The target was a DUF1036 domain-containing protein from Hyphomicrobiales.

Target sequence: MALVSGLALAGLVGLPAPAMADLRLCNTTSGRVGVAIGYLDGPVWVTEGWFNLKPGRCETIIRGQLNSRFFYLHAVDYDRGGDWSGTNILCVRDTEFSIRGPLDCYARGFERAGFIEIDTGQQSDWTVELGDGGLVTSRP

Starting minibinder sequence: GSSEEQERYFKKVARLAKEEGDYEGAYEALKEIKSEYARFKVSKRVLEALSPEERKEFMELQEKMRQ

Predicted complex (target, then binder):
Amino acid sequence: MALVSGLALAGLVGLPAPAMADLRLCNTTSGRVGVAIGYLDGPVWVTEGWFNLKPGRCETIIRGQLNSRFFYLHAVDYDRGGDWSGTNILCVRDTEFSIRGPLDCYARGFERAGFIEIDTGQQSDWTVELGDGGLVTSRP
Amino acid sequence: GSSEEQERYFKKVARLAKEEGDYEGAYEALKEIKSEYARFKVSKRVLEALSPEERKEFMELQEKMRQ
Repeated sequence: MALVSGLALAGLVGLPAPAMADLRLCNTTSGRVGVAIGYLDGPVWVTEGWFNLKPGRCETIIRGQLNSRFFYLHAVDYDRGGDWSGTNILCVRDTEFSIRGPLDCYARGFERAGFIEIDTGQQSDWTVELGDGGLVTSRP
Repeated sequence: GSSEEQERYFKKVARLAKEEGDYEGAYEALKEIKSEYARFKVSKRVLEALSPEERKEFMELQEKMRQ
């Protein structure tokens, strides 16, 4: 009686979860913060915003945006006037947006903003914390 | 907000804050801008036109009025 019925058990446990990477953004400041992210969607870099974070709150962004090792972040403090900016120019606009491609922002009726490059090291989950004085820290 | 609308607000807020010293009026004019990002941009330009001491005063007023 050496017949093993392990096939039924393997079938239930062995299914891989969808390969989604979660990006969590946390506002550790006392101001309301608006965030724009840049992520790779297929062969095209996309910027998306505004994700509004209340003081002390975190939000999870899940759209397959972390299938790349790198993503980009730009943020502004609506109440206190600070920002989190870097050297990577991408497109934004005043109202909510999803903009495909990084080129010709002005010609397309958009604006330019400098984004910070965030290296996830290929982790499946990533957290970015925004702090006073333009501080950016990130961790799995 | 259009680019032209934002320029008009910038001029109005800068006059109130810098030329008249009317920080409450400047804050109220900023609040008329509905887009948070547009308001941020106008406010940033105004602050860049102010002296360090004027910036401190205006920022302190904004925090007080926000509460």

All structures and rankings here came from computational predictions of the interface, not from measurements.

The first design carried the binder mutation E36W, in helix 3, and ranked far lower than the starting baseline. E36 had formed a salt bridge with target R32 while resting against target Y78. With tryptophan there, the binder could not be placed reliably on the target. Losing the charge pair probably hurt, and the bulky ring may have added to the cost.

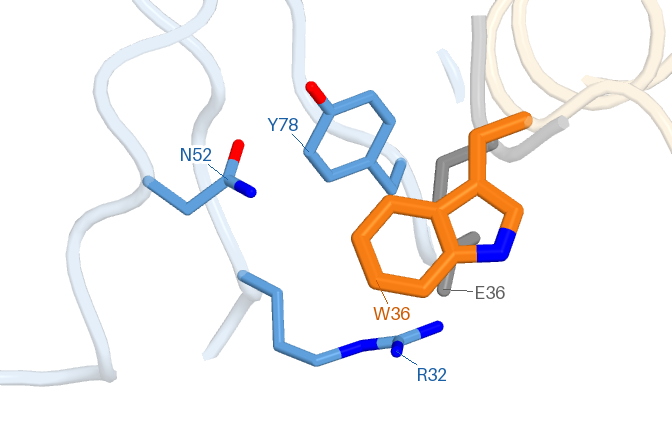
E36W beside target R32, N52 and Y78, with the old side chain in gray, the new one in orange and target residues in blue. In every panel, a dashed line is a polar contact in that particular model; the description keeps to bonds found in a majority of the models.

K41G, also in helix 3, ranked lower. The lysine had paired with the target's acidic D94 and E111, whereas glycine made no lasting contact. Elsewhere, binder F40 gained contact with target G82, and binder M59 lost its packing against target R80. The likely cost was the missing positive charge, though glycine also tends to destabilize helices.

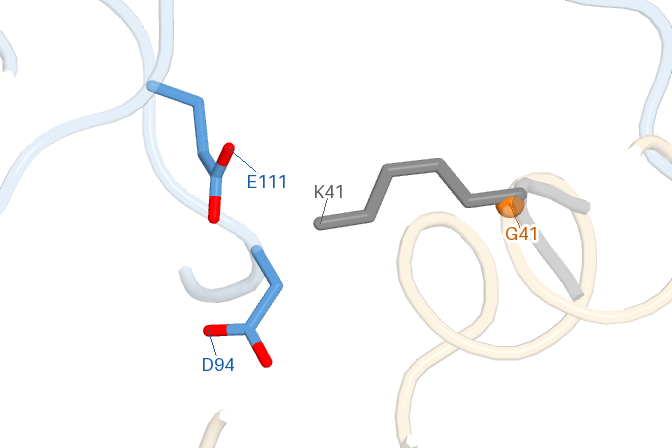
K41G, shown with target D94 and E111.

In helix 4, R66N lowered the ranking. Arginine had lain against target D79 and formed a salt bridge with it, but the shorter, neutral asparagine only grazed that residue. The bridge between binder K44 and target D83 also disappeared, so the penalty may have reflected lost charge pairing in both helices.

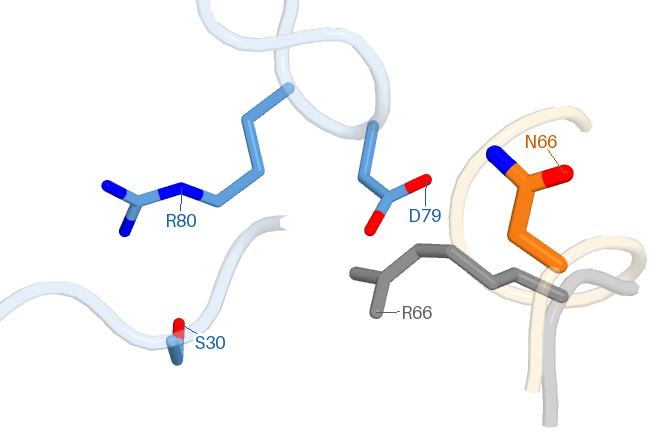
R66N near target S30, D79 and R80.

The E36A design ranked below the baseline. Alanine has neither the charge to pair with target R32 nor much length to reach target Y78, and the prediction gave no dependable binding arrangement. Since a small replacement hurt as well as a large one, the loss of glutamate's own interactions seemed to matter.

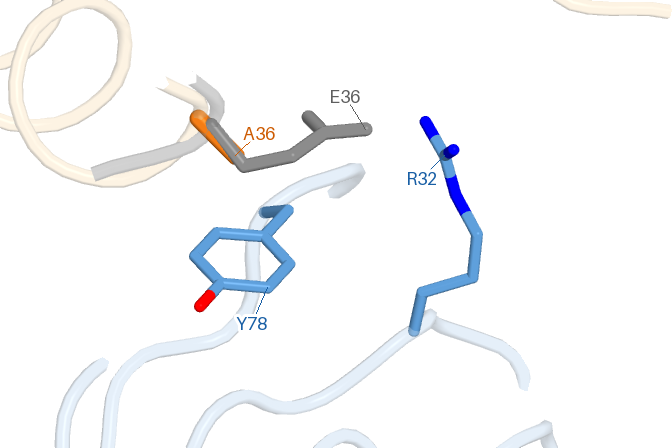
E36A alongside target R32 and Y78.

R39S, in helix 3, sent the ranking far lower. R39 had sat close to target R32, so removing a positive charge might have been expected to relieve repulsion. Instead, the binder's placement became uncertain. The contacts did not explain this result.

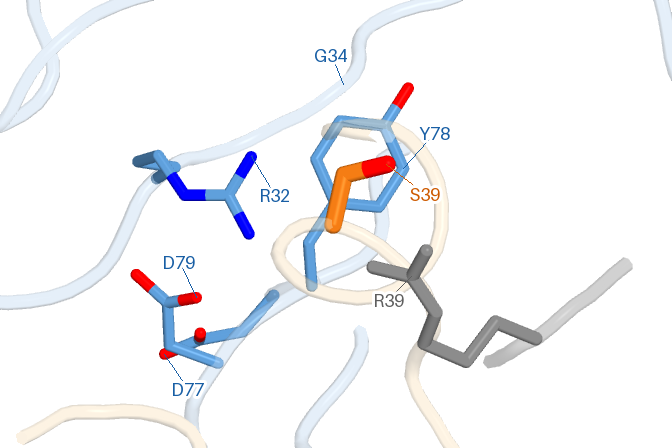
R39S laid onto the baseline's pose, with target R32, G34, D77, Y78 and D79.

S35Q, in the loop before helix 3, ranked far lower too. Serine had made a hydrogen bond to the backbone of target D94, and the glutamine variant yielded no trustworthy model of the complex. A serine bond requires a close approach, which may have left too little room for a longer side chain.

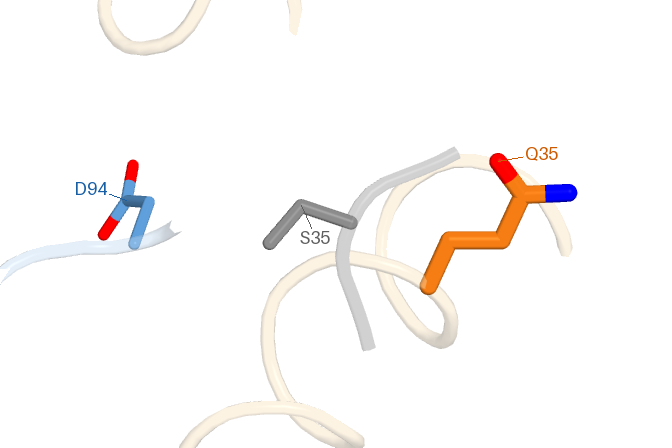
S35Q superimposed on the baseline's pose, next to target D94.

With Q6N, in helix 1, the design ranked higher and became the baseline. Both glutamine and asparagine hydrogen-bonded to target D94, so no new contact accounted for the gain. Asparagine carries the same amide on a shorter side chain and perhaps made the bond with less flexibility to give up.

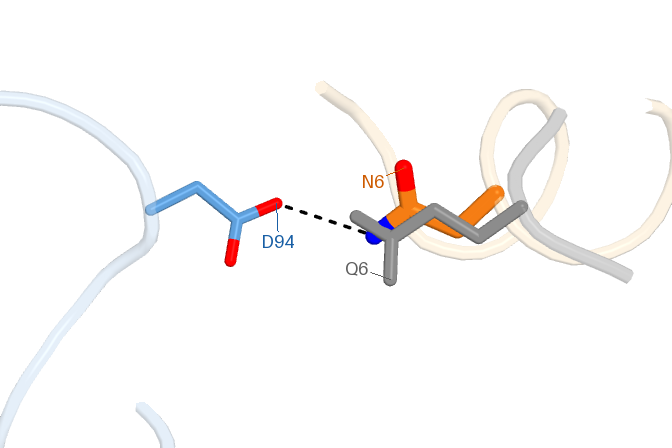
Q6N and target D94.

F40S, in helix 3, ranked lower than this new baseline. The phenylalanine ring had packed against target V76 and G81, while serine touched target Y78 instead. A valine and a glycine offer a surface that a broad, nonpolar ring can cover, and serine was probably too small and polar to do that job.

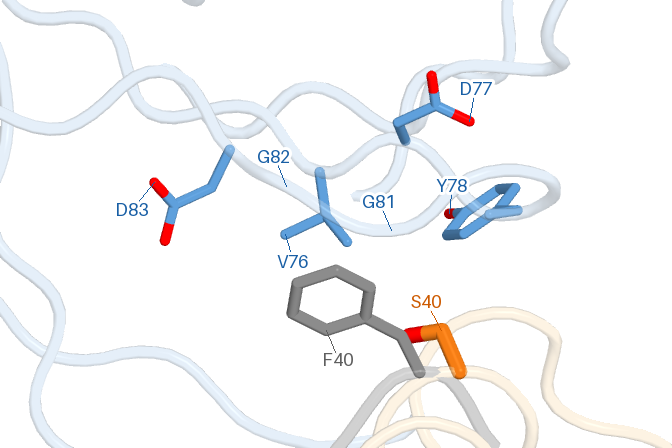
F40S among target V76, D77, Y78, G81, G82 and D83.

The helix 3 mutation Y37F also ranked lower. Phenylalanine preserved the ring's contacts with target W50, V76 and V92 but lost the one with D94. The two side chains differ only by a hydroxyl, which suggested that this site suited an aromatic ring with a polar tip able to meet the aspartate.

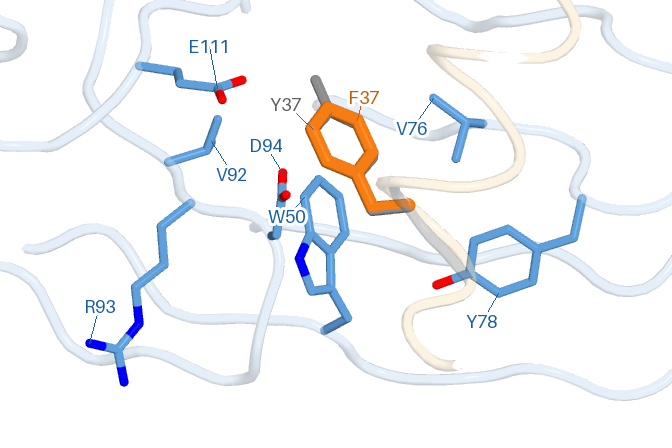
Y37F with target W50, V76, Y78, V92, R93, D94 and E111.

M59L, in helix 4, ranked higher and joined Q6N in the baseline. In this comparison, methionine and leucine each only brushed target R80, leaving the gain unexplained by contacts. Leucine is less flexible and well suited to helices, so it may have steadied the binder itself.

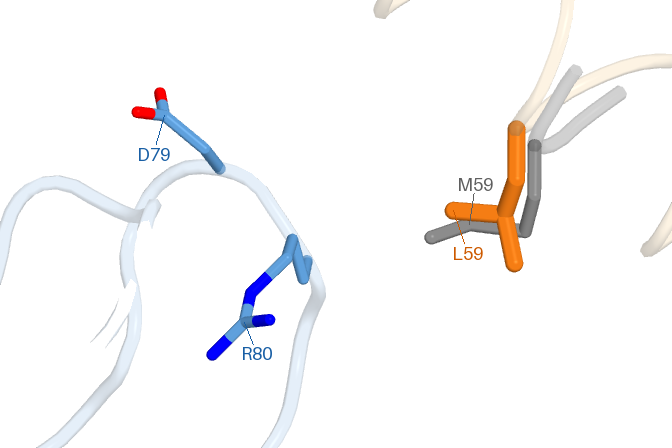
M59L near target D79 and R80.

The design with S43L, in helix 3, ranked far higher. Serine had made no consistent contact, whereas leucine settled against target R80 and G81. The gain came even though binder N6 lost its hydrogen bond to target D94, and binder S35 and A38 stopped packing against that residue. Covering the nonpolar part of the arginine and the neighboring glycine plausibly outweighed those losses. S43L was carried forward with Q6N and M59L.

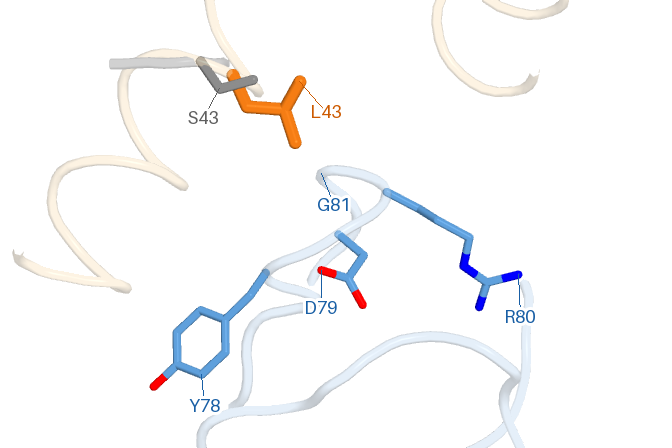
S43L beside target Y78, D79, R80 and G81.

S3A, early in helix 1, left the ranking about the same and was not kept. Neither serine nor alanine engaged the target in any sustained way, consistent with a position that had little influence on the interface.

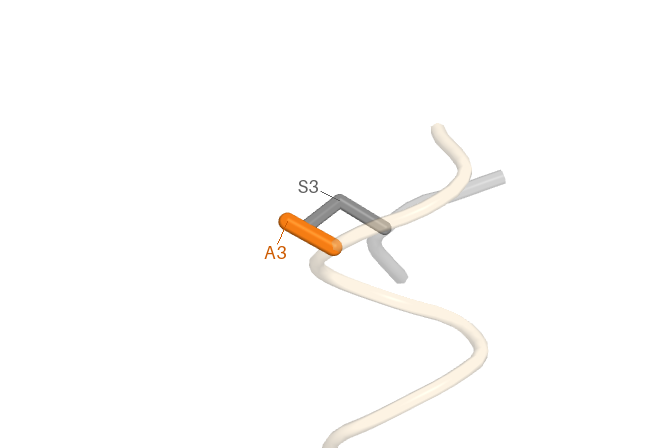
S3A, with no target residue near enough to be drawn.

F40Y ranked roughly level with the baseline, which retained phenylalanine. Both rings lay against target V76, D77, Y78 and G81. Tyrosine added a hydrogen bond to the backbone of target G82, but binder L43 lost contact with target G81. These changes may have offset each other, and a new hydrogen bond often gains little because its partners must first give up water.

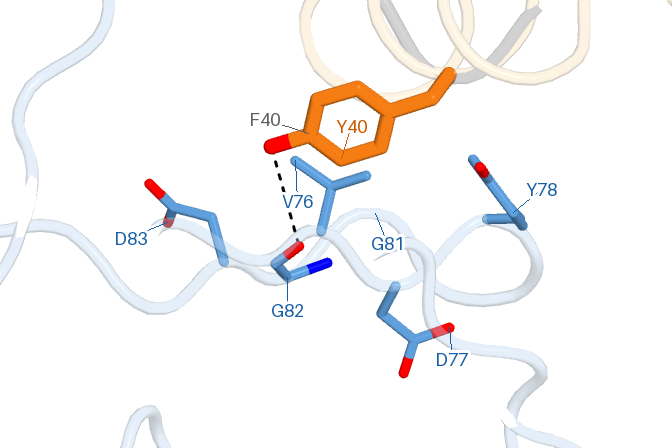
F40Y with target V76, D77, Y78, G81, G82 and D83.

Reversing a charge with E36R produced a lower ranking. Arginine still rested on target Y78, but the salt bridge with target R32 gave way to two positive charges close together. Taken with the tryptophan and alanine designs, this pointed to the negative charge as the feature that mattered at binder position 36.

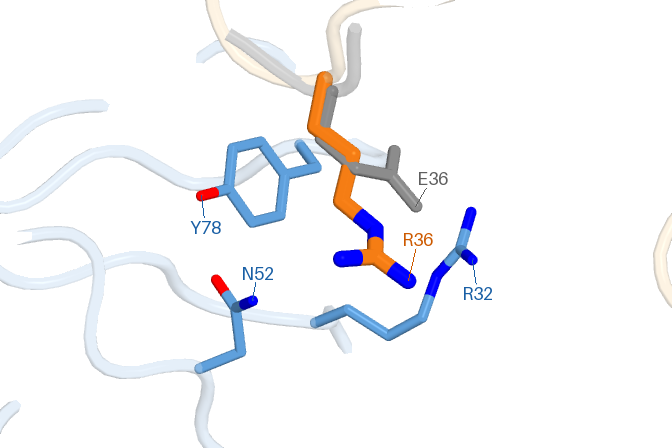
E36R next to target R32, N52 and Y78.

K41R made no appreciable difference to the ranking, so lysine stayed. Arginine reproduced the salt bridges to target D94 and E111, along with the packing against E111. Set beside K41G, this suggested that the position needed a long, positively charged side chain, and that either kind would serve.

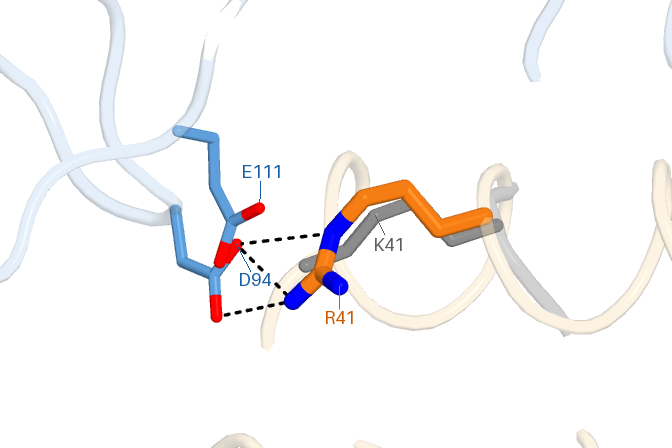
K41R alongside target D94 and E111.

L43Q ranked lower than the baseline. Glutamine gave up leucine's packing against target R80 and G81 and formed a hydrogen bond to the backbone of target D79. As leucine had now outranked both serine and glutamine, nonpolar coverage appeared more valuable here than a polar link.

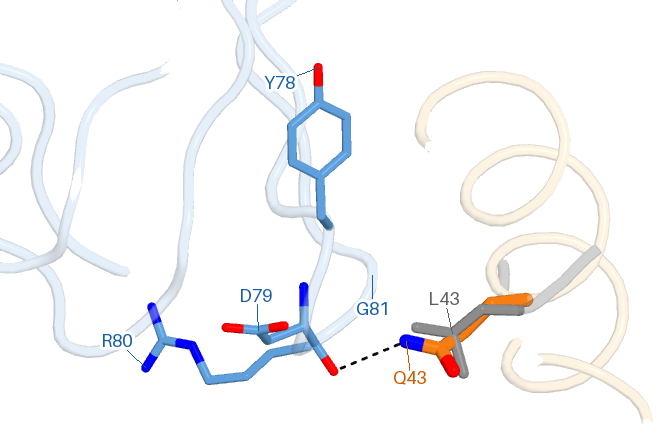
L43Q near target Y78, D79, R80 and G81.

The F40W design ranked about even with the baseline and was not adopted. Tryptophan kept the contacts with target V76, Y78 and G81, exchanged D77 for D83, and hydrogen-bonded to the backbone of target G81 and G82. Phenylalanine, tyrosine and tryptophan thus fared alike while serine fell behind, implying that a broad aromatic surface counted for more than added hydrogen bonds.

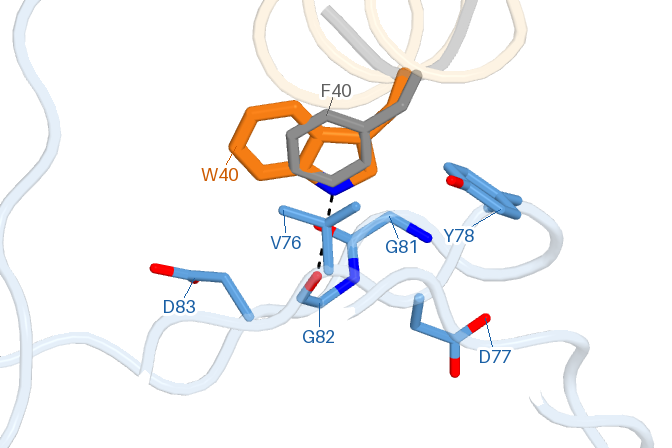
F40W among target V76, D77, Y78, G81, G82 and D83.

G1H, at the binder's N-terminus, left the ranking essentially unchanged and was not carried forward. Glycine had made only glancing contact with target D94, and histidine found no regular partner. This end of the chain probably contributed little to the interface.

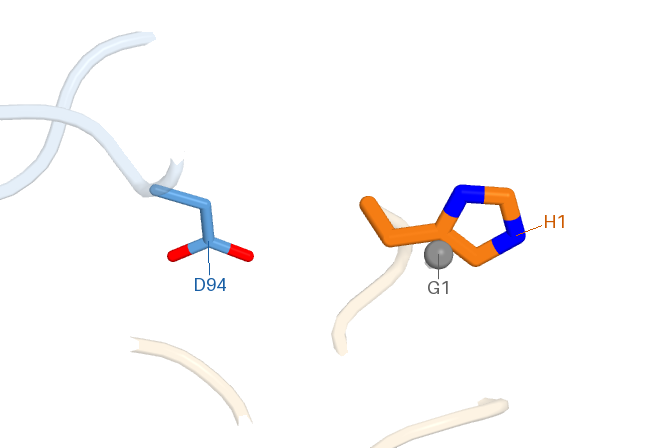
G1H, shown with target D94.

The best design overall combined Q6N, M59L and S43L. It ranked far higher than the start, and its interface was predicted with confidence.

Final minibinder sequence: GSSEENERYFKKVARLAKEEGDYEGAYEALKEIKSEYARFKVLKRVLEALSPEERKEFLELQEKMRQ

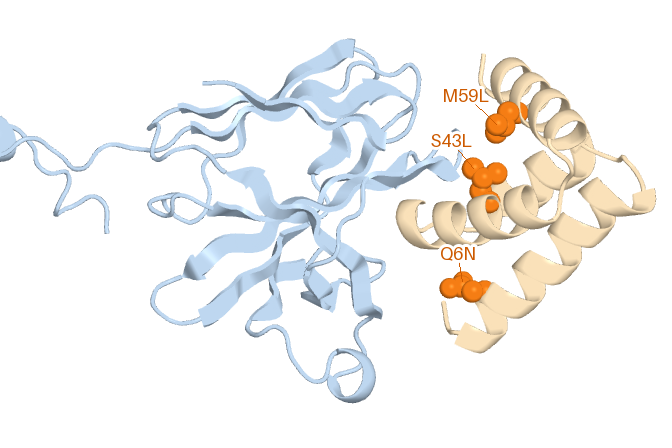
The whole final complex, with the target in pale blue, the binder in pale orange and the side chains changed by Q6N, S43L and M59L as orange spheres.

For this target, the predictions favored an interface carried mainly by binder helix 3, with aromatic and nonpolar side chains supplying much of the packing. They preferred tyrosine to phenylalanine at position 37, against target W50, V76, V92 and D94. They also favored an aromatic ring at 40, over target V76, Y78 and G81, and leucine at 43, against target R80 and G81.

Around that packing, the predictions favored complementary charges: glutamate at binder position 36 for target R32, lysine or arginine at 41 for target D94 and E111, and arginine at 66 for target D79. Binder K44 paired with target D83 as well, although it was never varied. Serine was preferred at 35, where it bonded to the backbone of target D94. Binder R39, N6 and L59 each outranked the one alternative compared, for reasons the contacts left unclear.

The changes to avoid, by these predictions, were removing or reversing the paired charges, lengthening S35 to glutamine, replacing R39 or F40 with serine, dropping the hydroxyl of Y37, and putting a polar side chain at 43. Extra hydrogen bonds at position 40 brought no clear benefit, and one at 43 did not make up for lost packing.